# Fitting a minibinder to a transcription activator effector binding protein

A tryptophan sits on one of this target's helices, in a surface that runs from aromatic and other greasy side chains out to loops rich in asparagine and aspartate. The target is a transcription activator effector binding protein from Eubacteriales, possibly just one domain of it, and the binder is a 70-residue design with two helices. Every structure and binding outcome here comes from a prediction model, and none is measured.

Target sequence: MEYEIVNITEKLLVGVGARTNNQSPNVTQIIGGLWQQLFGENLYLTMNQKKDDTTICLYDHYEADWTGDYDVTIGCEVNTIEGNEAYIVKHIQAGRYAKFILKGDMNQVVPMFWNKLWQMKELKRSYKSDFEHYINNDVQNSEIHMYISIE

Starting binder: NENENEDESSDRKRKLKILALMPSAFAILKKVSLVAQKIKEKGPDDEEVKKEVEKILKDLKKLNEYADTL

That tryptophan is the target's W35, and the binder's first helix lies across it. Each mutant adds substitutions to the best design so far and is compared with it.

1. What does A27I/Y66F do? The binder's A27, on the first helix, touches target N137, while Y66, on the second, hydrogen bonds to the backbone of target N107. The result is a large predicted loss. I27 reaches target M106, Y134 and V139 as well, but F66 lacks the bonding hydroxyl, and binder K15 loses part of its hold. Either substitution could be responsible.

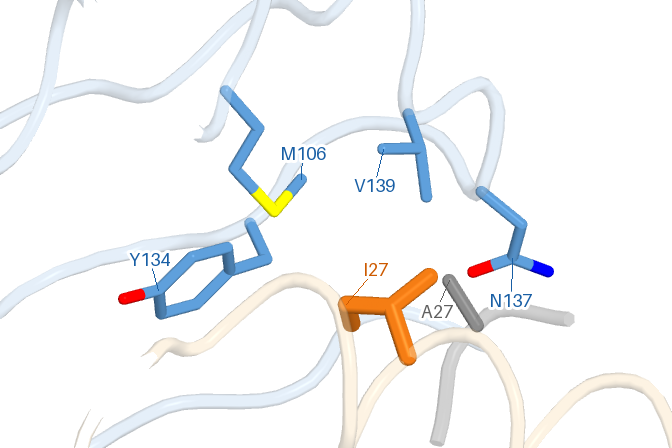
A27I beside target M106, Y134, N137 and V139, with the old side chain gray, the new one orange and target residues blue. Throughout, dashed lines are the polar contacts of just the one model drawn; some don't hold up in repeat predictions, and the text doesn't count them.

2. How does M22Y/D59N/Y66F fare? Binder M22 rests on target G32 and W35, D59 sits near the like-charged target D138, and Y66 bonds to target N107. This mutant is superior by the score and becomes the best design so far. Y22 adds target Q36, F66 stays against N107, and neutral N59 removes a likely repulsion. No substitution can take sole credit, but the Y66 hydroxyl appears dispensable.

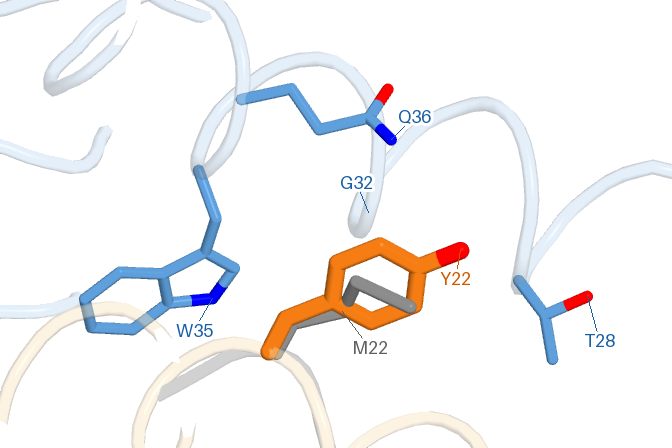
M22Y with target T28, G32, W35 and Q36.

3. What happens with F26G? The binder's F26 lies among target W35, L38, F39 and Y44. Removing its ring brings a predicted loss. Glycine only grazes F39, so it probably leaves this greasy patch uncovered, and its flexibility may also weaken the helix.

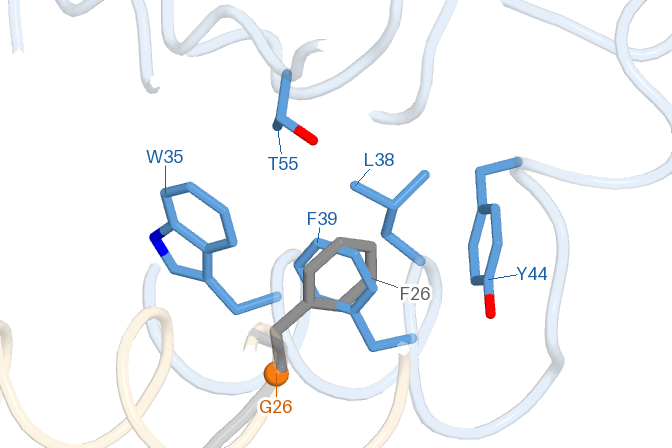
F26G with target W35, L38, F39, Y44 and T55.

4. And P23A/S33I? Binder P23 contacts target W35, M106 and Y134, while S33 skims target F39 and Y44. The pair gives a predicted gain and is carried forward. A23 keeps only W35, and I33 finds target L45. Alanine suits a helix better than proline, and isoleucine offers a greasy partner to a leucine, so either may help.

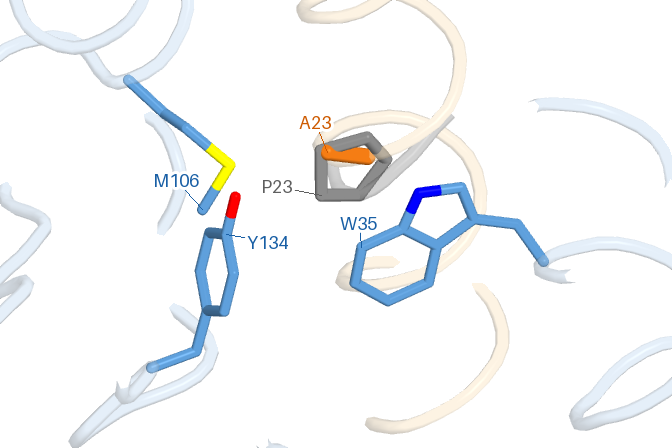
P23A with target W35, M106 and Y134.

5. Where does R12F/A23V/L63M lead? The binder's R12 leans on target W118, A23 touches W35, and L63 brushes target N107. By the score, the mutant is far inferior. F12 adds target N22, V23 regains the M106 and Y134 contacts that proline had, and M63 drifts clear. Valine's branching may sit poorly in this helix, but the contacts do not settle the cause.

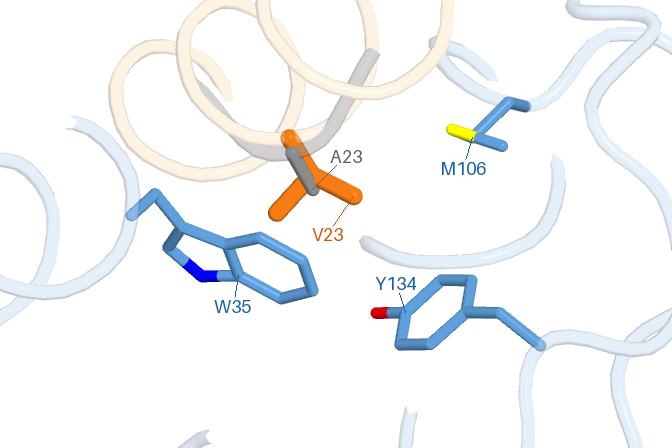
A23V with target W35, M106 and Y134.

6. What about A20I alone? Binder A20 sets its methyl group against target P111. A large predicted loss follows. Isoleucine also touches target M106, N107 and V110, but the binder's L16 loses target N115 and its S24 loses M106. The likely explanation is that the extra bulk pushes neighboring residues out of place.

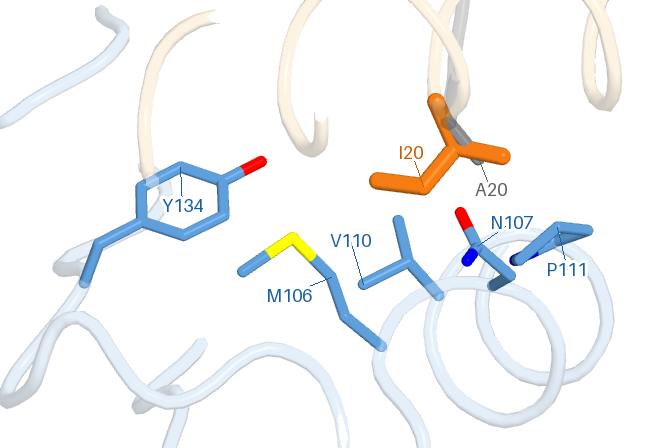
A20I with target M106, N107, V110, P111 and Y134.

7. How does the site take K15E/L21I/F66L? Binder K15 hydrogen bonds to the backbone of target N22 and S24 and lies along V27 and T28, while binder L21 and F66 flank target N107. The predicted loss is large. I21 makes a backbone hydrogen bond to N107 and L66 still touches it, but E15 retains only T28. Glutamate cannot donate lysine's hydrogen bonds, which plausibly accounts for some of the damage.

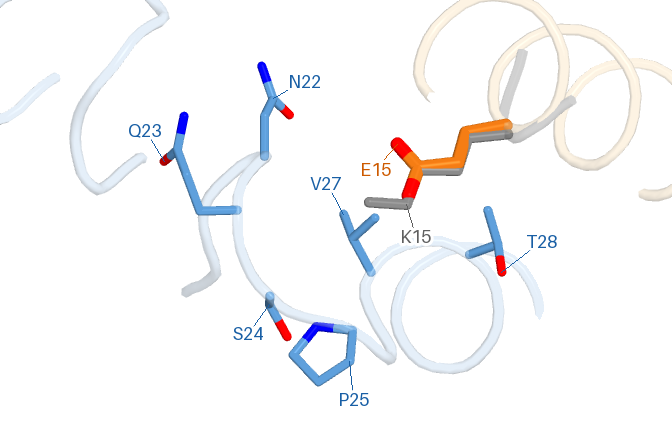
K15E with target N22, S24, V27 and T28.

8. Does E2D make a difference? E2, in the loop that opens the binder, has no lasting partner on the target. The score is essentially unchanged, and the substitution is not kept. D2 forms a salt bridge with target K121, but an exposed charge pair on a presumably flexible end may be worth little.

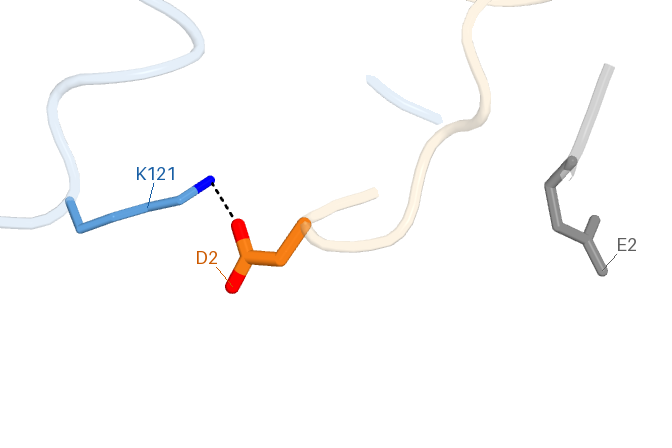
E2D near target K121, with the old binder laid onto the new pose.

9. What comes of K15L/L34H? Binder K15 bonds to the backbone of target N22 and S24, and L34 lightly meets target Y44, D53 and N137. This mutant is inferior by the score. L15 touches N22 and V27 without hydrogen bonding, and H34 has no stable partner. Both replacements for K15 forfeit the same bonds, suggesting that its amine matters, though neither is tested alone.

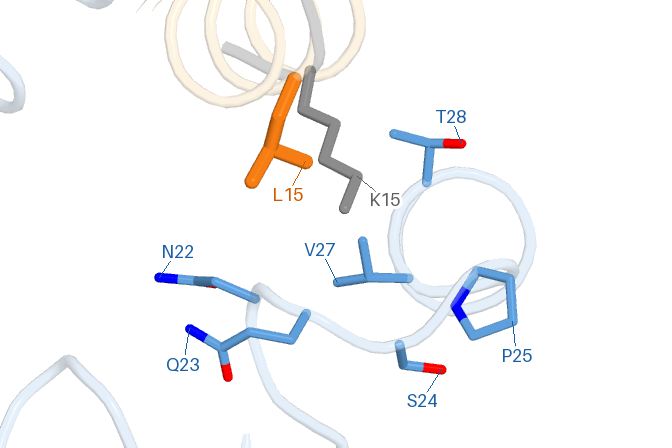
K15L with target N22, S24, V27 and T28.

10. What is the effect of L19H/A20W/A27Y? Binder L19 covers target T28 and I31, A20 faces P111, and A27 sits loosely near M106, N137 and V139. The outcome is a large predicted loss, and the model cannot place the binder reliably. There are no contacts to interpret, but tryptophan is probably too big at position 20, where even isoleucine fares poorly.

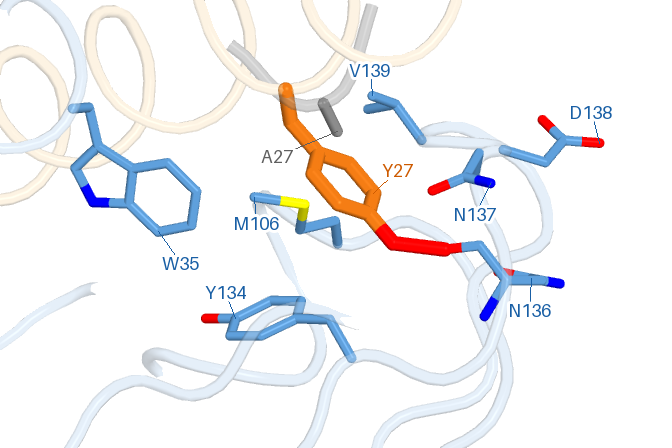
A27Y with target W35, M106, Y134, N137 and V139.

11. How does A27I do by itself? The binder's A27 makes only glancing contact with target M106, N137 and V139. Here there is a predicted gain, giving a new best design so far. I27 settles against all three and W35, apparently filling spare room. The same substitution is part of mutant 1's large loss, so context seems to matter. One possibility is that P23, which also touched M106, left it less space there.

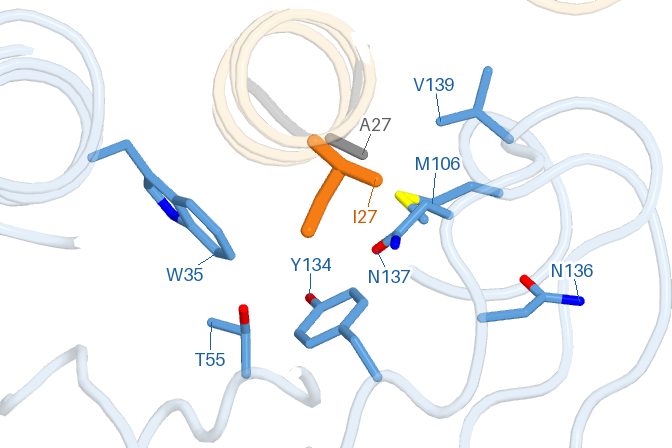
A27I with target W35, M106, Y134, N137 and V139.

12. Does D45E register? Binder D45 lies in the loop between the helices, with no regular target contact. The prediction hardly moves, so aspartate stays. E45 also misses the target, as expected for a modest change that keeps the charge and lies away from the interface.

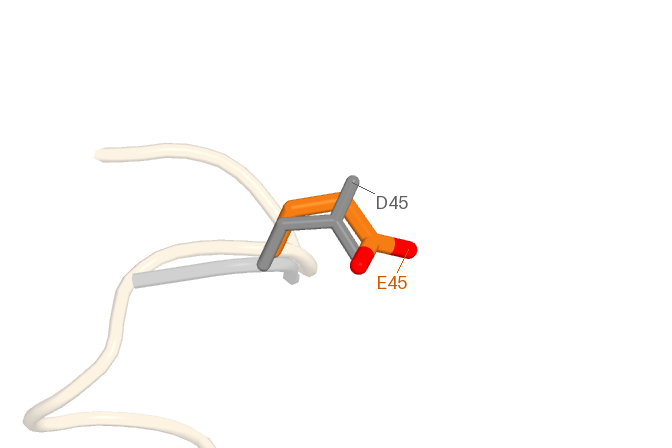
D45E, with no target residue close enough to be drawn.

13. What of K13Q/N64A? The binder's K13 brushes target N115, and N64, on the second helix, has no consistent partner. The mutant is level by the score and is set aside. Q13 remains at the fringe of N115 and A64 stays clear, so neither position seems to carry much of the interface.

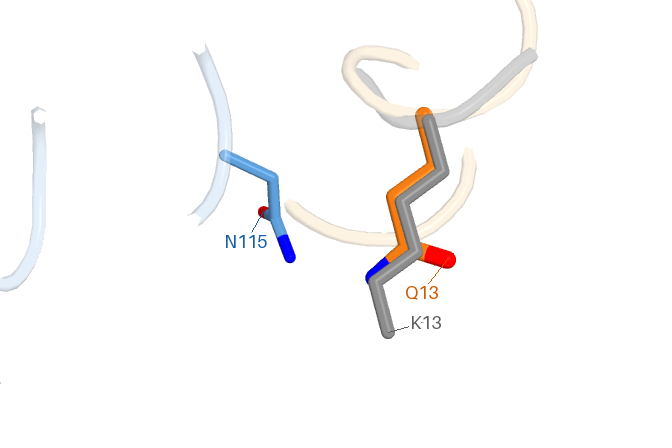
K13Q beside target N115.

14. How does L16K/I18V/K31R turn out? Binder L16 nestles among target P111, W114, N115 and W118, I18 touches T28, and K31 touches N137. It proves far inferior by the score. V18 keeps T28 and R31 adds a hydrogen bond to the N137 backbone, while K16 loses N115. Placing a charge against a proline and two tryptophans is the likeliest cost, although it is not isolated.

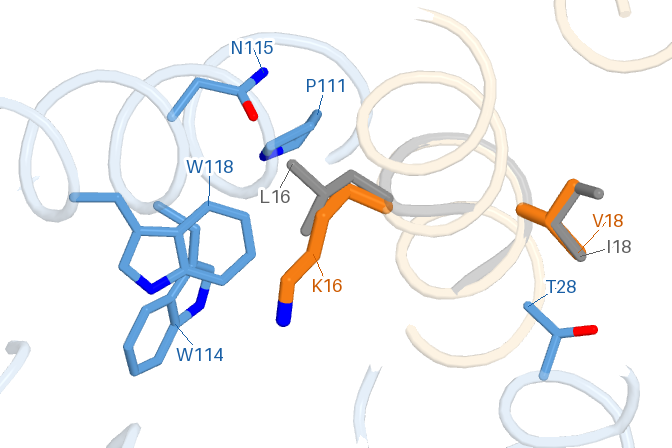
L16K and I18V with target T28, P111, W114, N115 and W118.

15. What follows from S24M/F26Y/N59D? Binder S24 hydrogen bonds to target N107 and touches M106 and V139, F26 meets W35, Q36 and F39, and N59 bonds to D138 and Q140. There is no clear predicted change, and nothing is adopted. M24 keeps only V139, while Y26 preserves the ring's contacts. D59 again faces the like-charged D138, but binder K55 now forms a salt bridge with that residue, so the effects may offset one another.

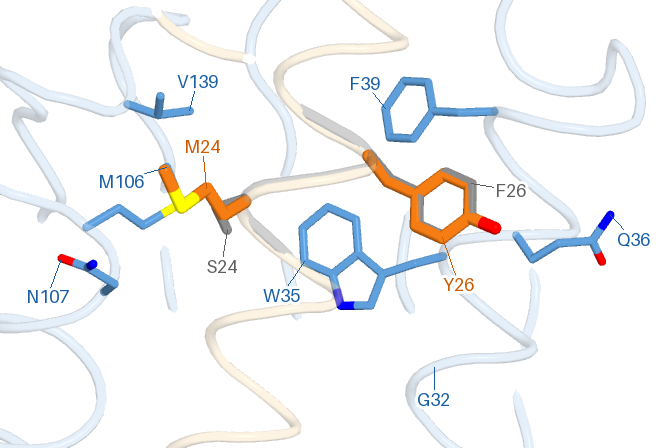
F26Y and S24M with target W35, Q36, F39, M106, N107 and V139.

16. And L19A/F26L/N59G? The binder's L19 lies on target T28 and I31, F26 on W35, Q36 and F39, and N59 bonds to D138 and Q140. The predicted loss is large, with no trustworthy placement of the binder. All three side chains shrink, probably removing support from several parts of the interface at once.

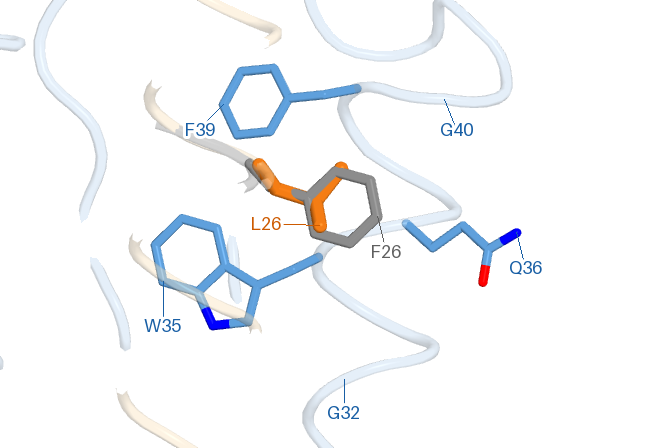
F26L with target G32, W35, Q36 and F39.

17. What does I28V/K30R/K58H bring? Binder I28 touches target V139, and the backbone of K58 bonds to Q140. Binder K30 lies along target F39 and Y44 and hydrogen bonds to T55, N137 and the D53 backbone. The two designs are about equal by the score, so the earlier one stands. V28 keeps V139 and H58 only skims Q140. R30 preserves lysine's hydrogen bonds and adds the backbone of target N136, suggesting that either long, basic side chain can serve.

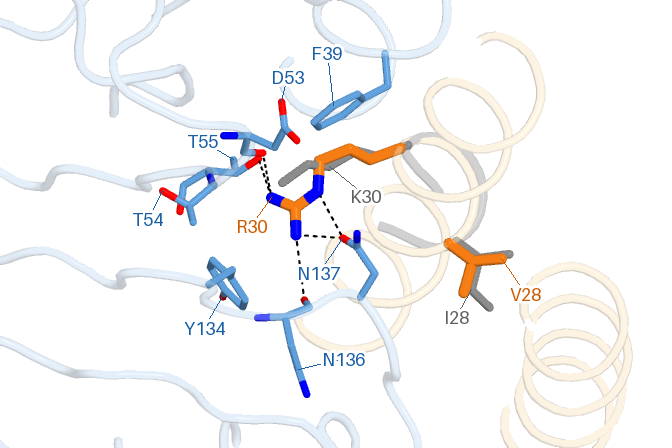
K30R and I28V with target F39, D53, T55, N136 and N137.

18. How does A23Y/I27T/K30A compare? Binder A23 touches target W35, I27 fills the space by W35, M106, N137 and V139, and K30 bonds to D53, T55 and N137. The mutant shows a large predicted loss, and its position on the target is uncertain. Tyrosine may crowd W35, threonine is smaller and more polar than isoleucine, and alanine cannot make lysine's bonds, but their shares of the loss are unknown.

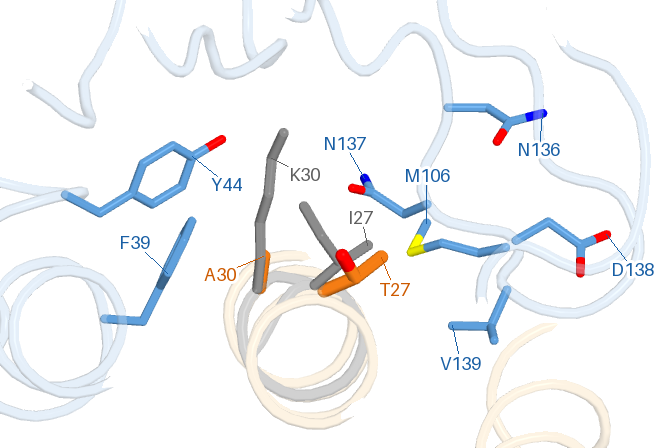
I27T and K30A with target F39, Y44, M106, N137 and V139.

The best design overall is mutant 11, which carries M22Y/P23A/A27I/S33I/D59N/Y66F. It is far superior to the start by the score, and its interface is predicted with confidence.

Final binder: NENENEDESSDRKRKLKILALYASAFIILKKVILVAQKIKEKGPDDEEVKKEVEKILKNLKKLNEFADTL

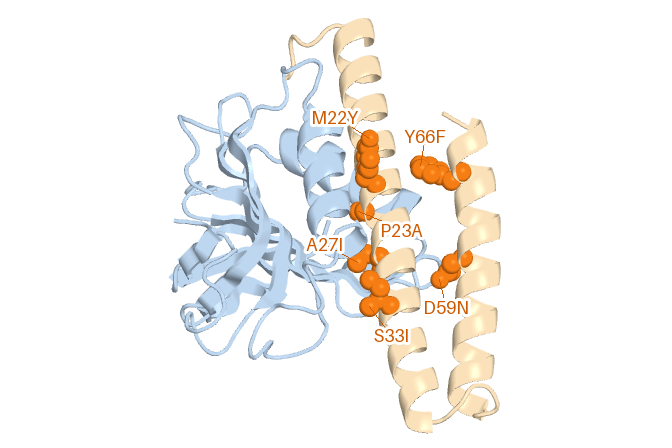
The final complex, with the target pale blue, the binder pale orange and side chains that differ from the start shown as orange spheres.

So what does this target want? The predictions favor a first helix with greasy side chains sized to their spaces. The clearest evidence, from single substitutions, supports a small binder residue at 20 against target P111, a ring at 26 against W35 and F39, and isoleucine at 27 by M106 and V139, at least alongside alanine at 23. Combined substitutions point less firmly to binder leucines at 16, by target W114 and W118, and at 19, by T28 and I31. The binder's Y22, I33 and F66 arrive in predicted gains, without individual credit.

Around that core, the predictions favor hydrogen bond donors reaching into the target's loops: lysine at binder position 15 for the backbone of N22 and S24, and lysine or arginine at 30 for D53, T55 and N137. Asparagine at 59 suits target D138 and Q140, though aspartate is tolerated in one combination. The changes to avoid are bulk at 20, glycine at 26 and, more tentatively, larger side chains at 23 or a charge at 16. The substitutions tried at binder positions 2, 13, 45 and 64 make little predicted difference.